# Substitutions in a nanobody against ribosomal protein uL18

The target is bacterial uL18, a protein of the large ribosomal subunit.

Target sequence: MSKNKTKLSKKIQRLSSSRFRLSVKKSNQHIYAQVIDDKNNVTLVSSSSLKSDLKKGIEQAKLVGVDLAKKAKAKKIDSVYLDRGKLRYIGRLKVLCESARENGLII

Starting nanobody: QVQLQESGGGLVQAGGSLRLSCAASGNPEYRRNMGWYRQAPGKEREFVAAIAYGGNTNYADSVKGRFTISRDNAKNTVYLQMNSLKPEDTAVYYCASLFNEYWGQGTQVTVSS

A model of the two together, with the target as the first chain:
Amino acid sequence: MSKNKTKLSKKIQRLSSSRFRLSVKKSNQHIYAQVIDDKNNVTLVSSSSLKSDLKKGIEQAKLVGVDLAKKAKAKKIDSVYLDRGKLRYIGRLKVLCESARENGLII
Amino acid sequence: QVQLQESGGGLVQAGGSLRLSCAASGNPEYRRNMGWYRQAPGKEREFVAAIAYGGNTNYADSVKGRFTISRDNAKNTVYLQMNSLKPEDTAVYYCASLFNEYWGQGTQVTVSS
Repeated sequence: MSKNKTKLSKKIQRLSSSRFRLSVKKSNQHIYAQVIDDKNNVTLVSSSSLKSDLKKGIEQAKLVGVDLAKKAKAKKIDSVYLDRGKLRYIGRLKVLCESARENGLII
Repeated sequence: QVQLQESGGGLVQAGGSLRLSCAASGNPEYRRNMGWYRQAPGKEREFVAAIAYGGNTNYADSVKGRFTISRDNAKNTVYLQMNSLKPEDTAVYYCASLFNEYWGQGTQVTVSS
């Protein structure tokens, strides 16, 4: 299990983690974030940029980060681990995470 | 209700070090995530560092490698060790609790050239 990052290896890591998983998805127009409890197979928190047509790119990511932190606070979720998948930690993903951190969520 | 009291601020020359402390009291539910923020005159308040009850930490890019956040849960105290200080670090530093619901009154840090 320690040699390669396979799909099975990632699933085992998710199920063994002590923190809920922050999953981020992007499209050209929007960014989506979910906090997932892999042990119970449920989404605890979700946030997306679909409601903000006046903002684009970096500003959308910032708003999603703020909203994510607010919802995590309401559910008493202190910290999460980032599952960036194949994304690089730059641009909209970085801004989302920085915004959430600025609002008290530990990633 | 949570009460937060910062200490350890002061005047220091560039390249120097300071250690800030934040003593916390009150409801432990609201003291799980703790953090430091700072605000320079004429600027927006900015995130510096945060620590969870279990020890996970976040840092702003501007302080990584120079600042270390830590906590002593037995003493209900959070620390910010600030090394290699720069004039740009001059600000009022605030301690904050769970998702920024409670704030201390701030401690001034001034870094001279």

The site combines two stretches of helix and loop, target A69 to S79 and R101 to I107, which offer charged side chains, nonpolar patches and exposed backbone. Numbering runs sequentially along each chain and follows no antibody scheme. All structures and effects on binding here are computed rather than measured, so they may be mistaken.

Substitutions are always in the nanobody. Each variant is made from and compared with the reference, the best design so far, which at first is the starting nanobody.

1. What happens with N58L and F99W? In CDR2, N58 touches target R101 and I106 and hydrogen-bonds to the backbone of L105 and I107; in CDR3, F99 rests on target K73, G104 and L105. Predicted affinity decreases sharply, and no reliable binding mode emerges. Leucine cannot make those side-chain bonds, and tryptophan may be too bulky.

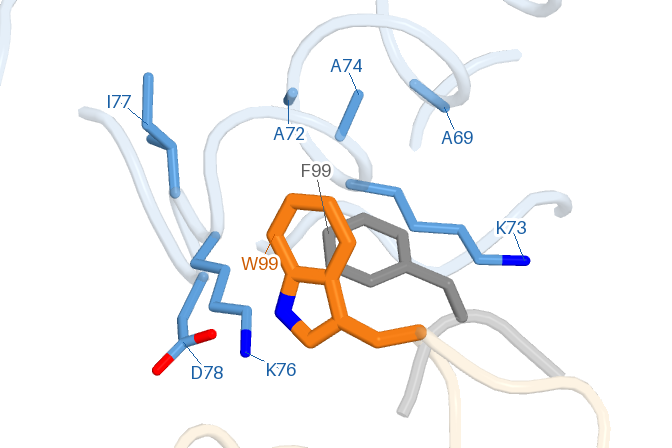
F99W is overlaid on the earlier pose near target A72, K73 and I77, with the old side chain gray, the new one orange and target residues blue. Dashes in these pictures mark polar contacts in a single prediction; a bond that most other predictions lack is treated as absent in the text.

2. How do N33I and N56E fare? N33, in CDR1, hydrogen-bonds to the target backbone at D78 and G104 and touches I106, while N56, in CDR2, meets target R19. The pair is predicted to be very harmful, leaving the nanobody's placement uncertain. Losing the amide of N33 is a plausible cause.

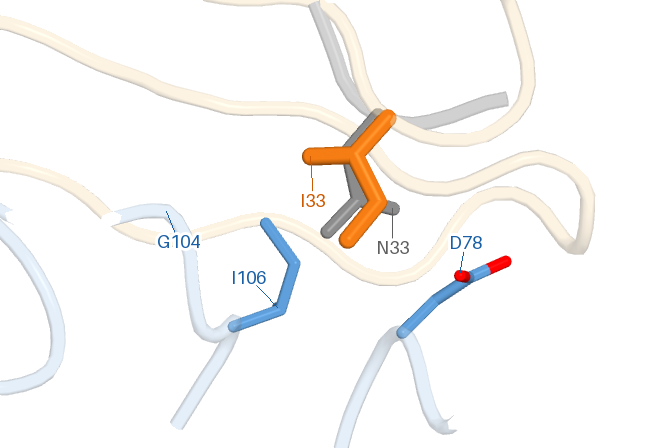
N33I is shown with target D78, G104 and I106.

3. What about I51P, at a CDR2 residue that grazes target I106, with F99R, at the ring lying against target K73? The modelled interface deteriorates severely. Proline may distort the strand, and arginine would bring positive charge close to a lysine.

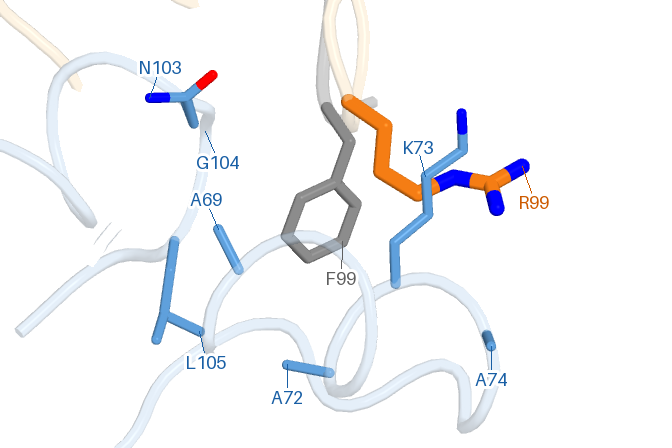
F99R is overlaid on the earlier pose near target K73, G104 and L105.

4. Suppose N56Q lengthens the side chain against target R19, and F99T removes the ring from target K73, G104 and L105: what follows? Predicted affinity increases, and this variant becomes the reference. Q56 still meets target R19, T99 only brushes target K73, and the binder's L98 now reaches target G104. The binder's N58 and N100 each lose a hydrogen bond, so the contacts do not readily explain the gain.

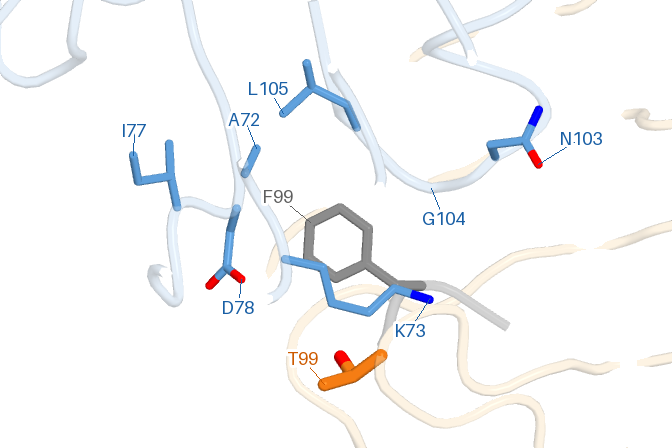
F99T appears beside target K73, G104 and L105.

5. What comes of shortening two side chains through N33S and Q56G? N33 bonds to the backbone of target D78 and G104, and Q56 lies against target R19. There is a large decrease in predicted affinity, with no dependable pose. Serine may be too short to bridge the two backbone sites, and glycine may loosen CDR2.

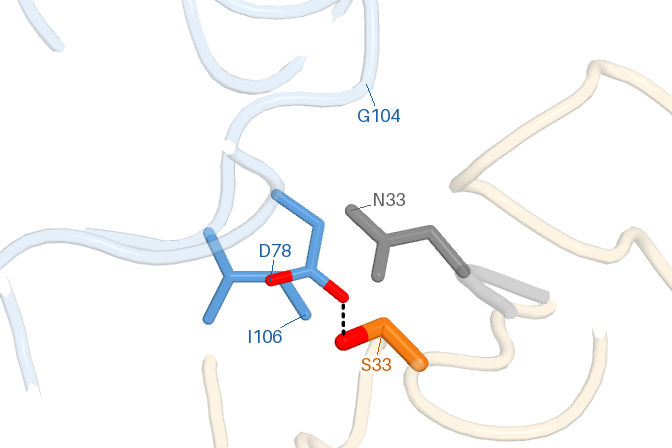
N33S is drawn with target D78, G104 and I106.

6. Do Y53R and L98Y make a difference? Y53, in CDR2, has no stable contact, while L98, in CDR3, sits on target G104. The pair is predicted to be harmless but no real help, so the reference stays. Y98 touches target K73 and hydrogen-bonds to the backbone there and at I77, while R53 finds no steady partner. The binder's A50 loses its packing against target I106, perhaps offsetting the new bonds.

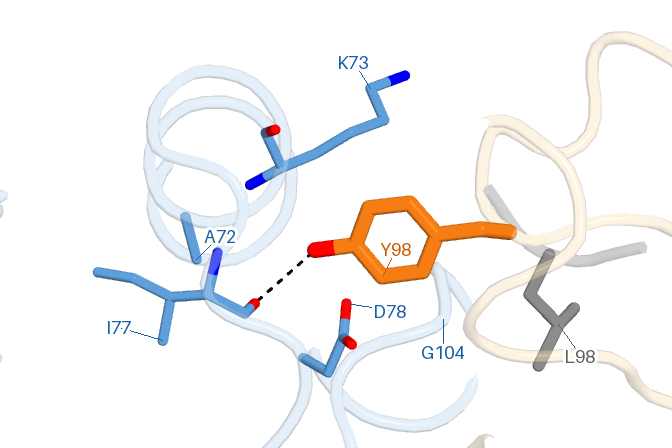
L98Y is shown among target K73, I77 and G104.

7. What do the neighbouring substitutions T57I and N58I do to CDR2? T57 skims target I106 and I107; N58 rests on target R101 and I106 and bonds to the I107 backbone. The modelled interface deteriorates badly. This patch probably needs a hydrogen-bonding partner despite its nonpolar side chains.

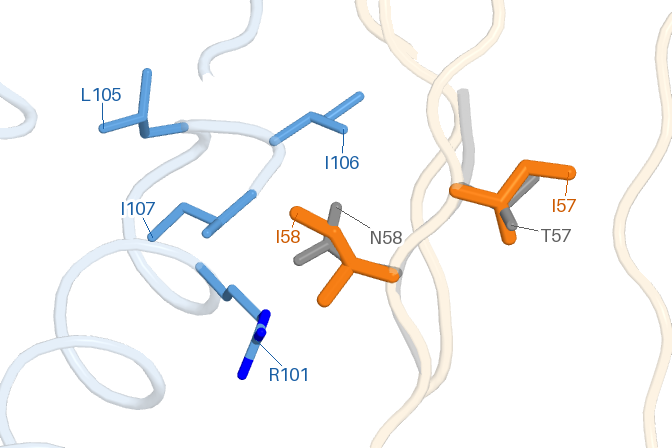
T57I and N58I are overlaid on the earlier pose near target R101, I106 and I107.

8. How much do I51L and T57D matter, when both original residues touch target I106 only lightly? Predicted affinity decreases steeply, and the pose becomes uncertain. Such faint contacts do not explain this, though the substitutions might disturb the shape of CDR2.

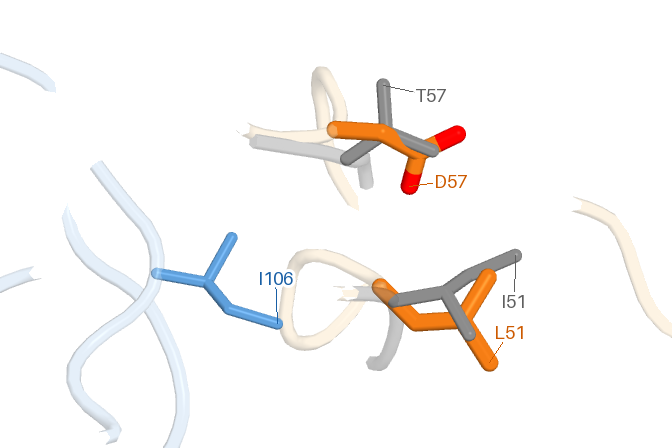
I51L and T57D are overlaid on the earlier pose beside target I106.

9. Where do R32Q and L98P lead? R32, in CDR1, forms a salt bridge with target D78, and L98 covers target G104. Together they are predicted to be highly harmful. Glutamine gives up the charge and proline restricts the CDR3 backbone, and either could be responsible.

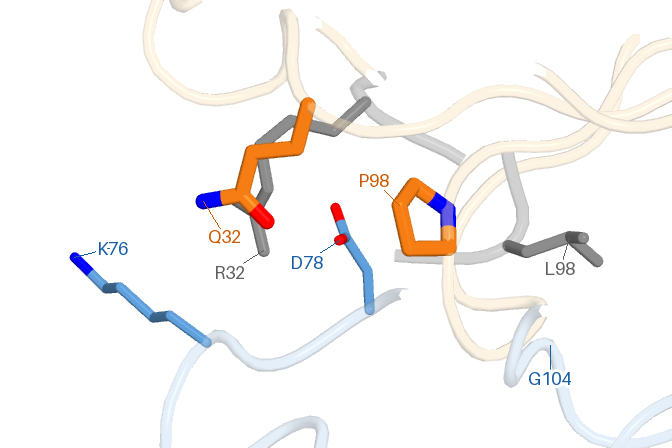
R32Q and L98P appear with target K76, D78 and G104.

10. What if Q56G removes the side chain at target R19, while N58S shortens the one at target R101, I106 and I107? The modelled interface deteriorates greatly, with no settled placement. Serine is polar but may lack asparagine's reach, although the glycine could also be at fault.

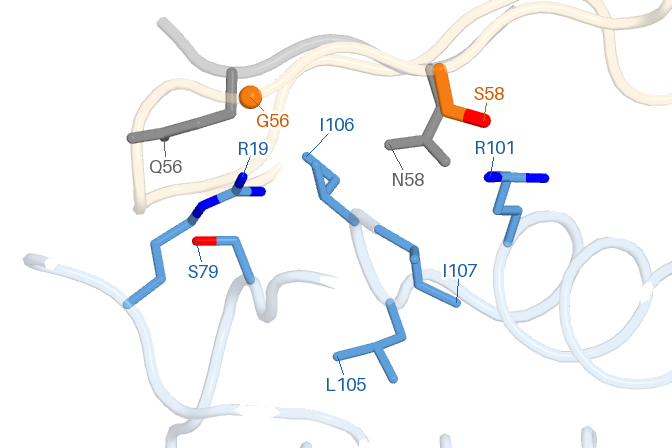
Q56G and N58S are overlaid on the earlier pose near target R19, R101 and I107.

11. How does I51L, at the fringe of target I106, combine with N58I, at the hydrogen bond to target I107? Predicted affinity decreases markedly. The missing amide is a likely reason, but both substitutions have appeared in poor variants and neither is isolated.

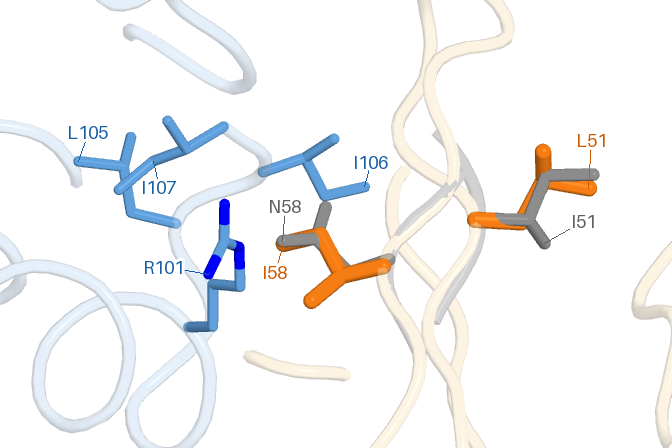
I51L and N58I are overlaid on the earlier pose near target R101, I106 and I107.

12. What should we expect from Y30D with L98Y? Y30, in CDR1, makes no lasting contact, and L98 lies on target G104. The modelled interface improves greatly, and both substitutions enter the reference. D30 forms a salt bridge with target K73. Y98 nestles against target K73, D78, G104 and L105, bonding through its own backbone to K73 and through its hydroxyl to the I77 backbone. The binder's T99 gains target A69 and K70, while some packing on target I106 and R19 is lost. Since L98Y brings no net gain alongside Y53R, its benefit may depend on its partner.

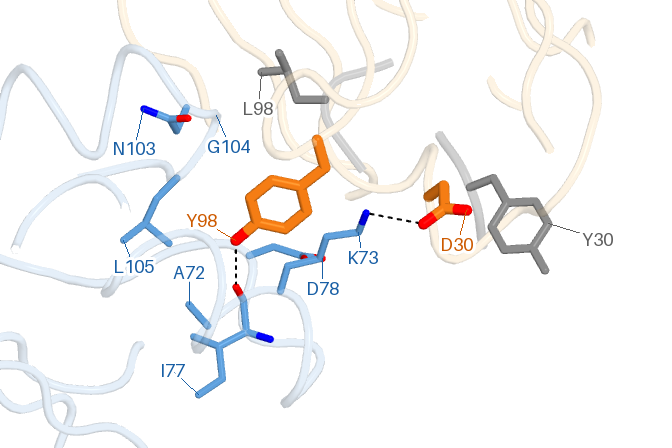
Y30D and L98Y are shown with target K73, I77, D78 and G104.

13. What is the effect of two arginines, A50R and Y98R? A50, in CDR2, just reaches target G104 and I106, and Y98 lies between target K73 and L105. The combination is predicted to be severely harmful. Arginine may be crowded at position 50, or repelled by target K73 at position 98.

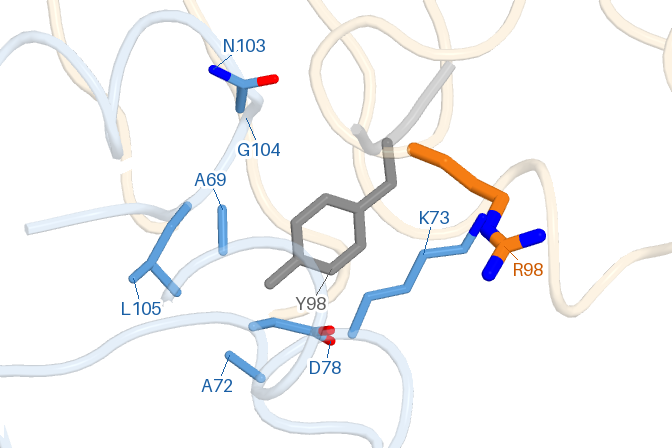
Y98R is overlaid on the earlier pose near target K73, D78 and G104.

14. And N58V with Y98L, which put aliphatic groups in place of side chains bonded to the target backbone at I107 and I77? Predicted affinity decreases drastically, and no trustworthy pose remains. Neither new side chain can hydrogen-bond, which probably matters.

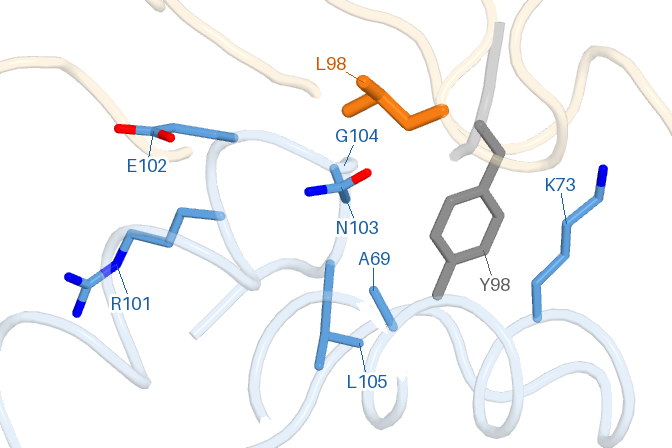
Y98L is overlaid on the earlier pose near target K73, G104 and L105.

15. Do the polar substitutions N58D and Y98N behave differently at those same contacts with target I107 and I77? Again the modelled interface deteriorates severely. Polarity alone seems insufficient: aspartate lacks the amide's hydrogen-bond donor, and asparagine lacks tyrosine's reach and broad face.

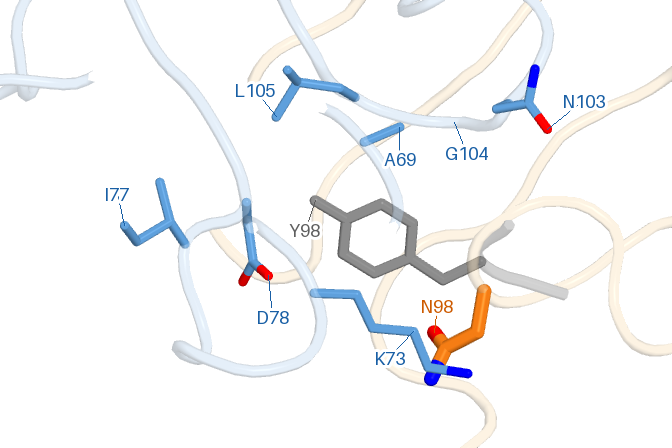
Y98N is overlaid on the earlier pose near target K73, I77 and G104.

16. What happens with R31I in CDR1 and Y53R in CDR2, where neither original residue steadily touches the target? The pair is predicted to be helpful and joins the reference. The new residues make no steady contact either, but the binder's Q56 now meets target S79, and D30 loses its salt bridge to target K73. The contacts leave the gain unexplained; an indirect effect on loop shape is possible.

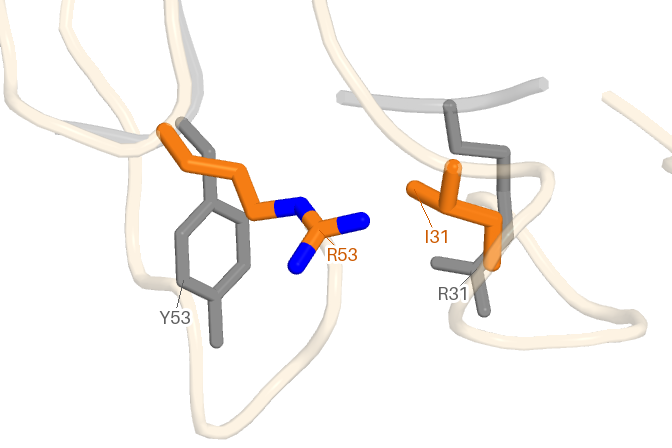
R31I and Y53R are shown, with no target residue near enough to draw.

17. How do N58D and Y98F fare, when the original side chains bond to the backbone of target I107 and I77? Predicted affinity decreases sharply, without a reliable pose. Phenylalanine keeps the ring and drops the hydroxyl, which may matter, but N58D could account for the loss by itself.

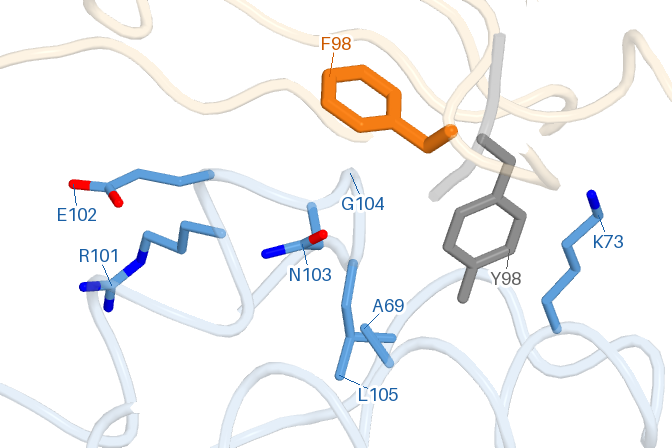
Y98F is overlaid on the earlier pose near target K73, G104 and L105.

18. What follows from R32N and N100K? R32 now bonds to the backbone of target K76 as well as pairing with D78, and N100, in CDR3, bonds to the backbone of target E102. The modelled interface deteriorates, though the nanobody still docks. N32 only grazes target D78, and K100 only grazes target E102 and N103, so the lost polar bonds are the likely cost.

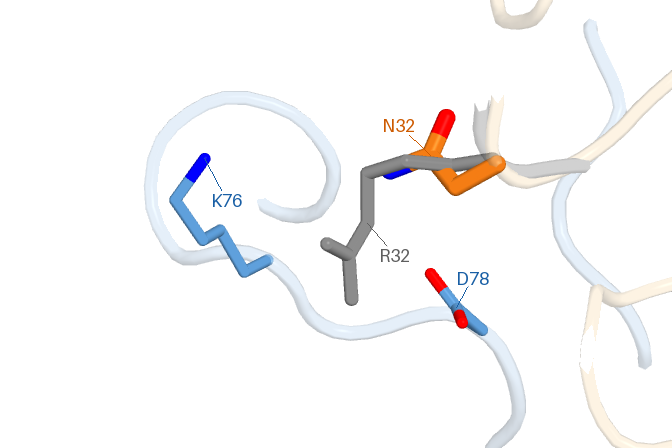
R32N is drawn beside target K76 and D78.

19. What about R32H with Y98A, changing both the salt bridge to target D78 and the ring against target K73 and G104? They are predicted to be very harmful, and no clear binding mode survives. Histidine is mostly uncharged and alanine has no ring, so two neighbouring anchors probably weaken together.

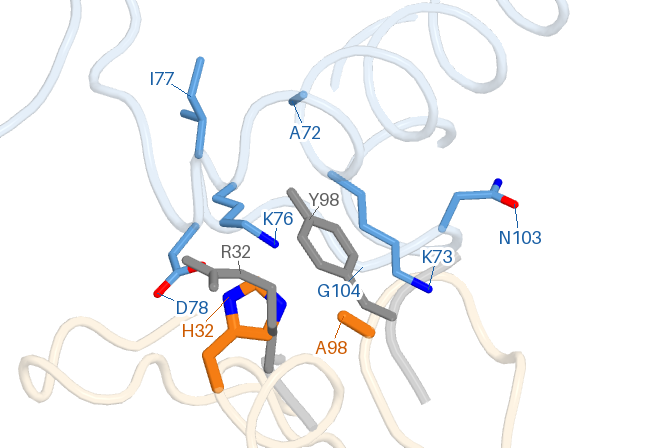
R32H and Y98A appear with target K73, K76, D78 and G104.

The best design overall is variant 16, which carries Y30D, R31I, Y53R, N56Q, L98Y and F99T. Its interface is modelled with confidence, and its predicted affinity is far above that of the starting nanobody.

Final sequence: QVQLQESGGGLVQAGGSLRLSCAASGNPEDIRNMGWYRQAPGKEREFVAAIARGGQTNYADSVKGRFTISRDNAKNTVYLQMNSLKPEDTAVYYCASYTNEYWGQGTQVTVSS

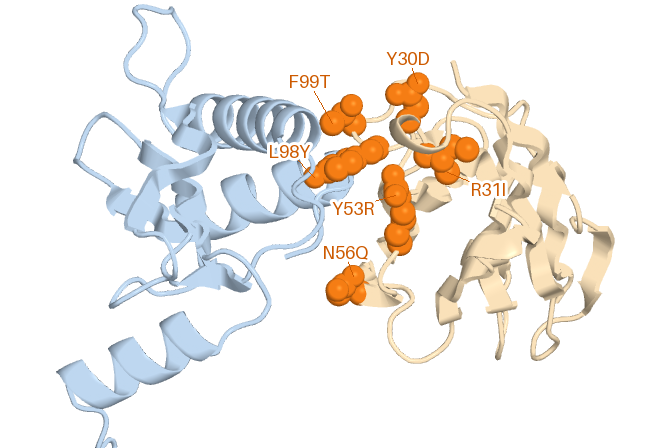
The whole final complex shows the target in pale blue and the binder in pale orange, with side chains that differ from the start as orange spheres.

What, then, does this target want? The predictions favor side chains that hydrogen-bond to its exposed backbone. The binder's N33 reaches target D78 and G104, its N58 reaches target I107, and its N100 and framework Y37 reach target E102. They also favor tyrosine at binder position 98, combining broad packing with a bond to target I77, next to a small threonine at 99. Complementary charges surround these contacts: binder R32, E29 and E101 pair with target D78, K76 and K73, respectively. Binder D30, I31 and R53 belong to favored pairs, though they lack steady contacts in the final model.

The predictions argue against replacing the binder's N33, N58 or Y98, removing the charge of R32, or introducing proline or glycine at the CDR positions tried. They also counsel caution with bulky residues at 50 and 99, and with changes at the lightly contacting 51 and 57. Because every variant changes two residues, each of these preferences is an inference from pairs.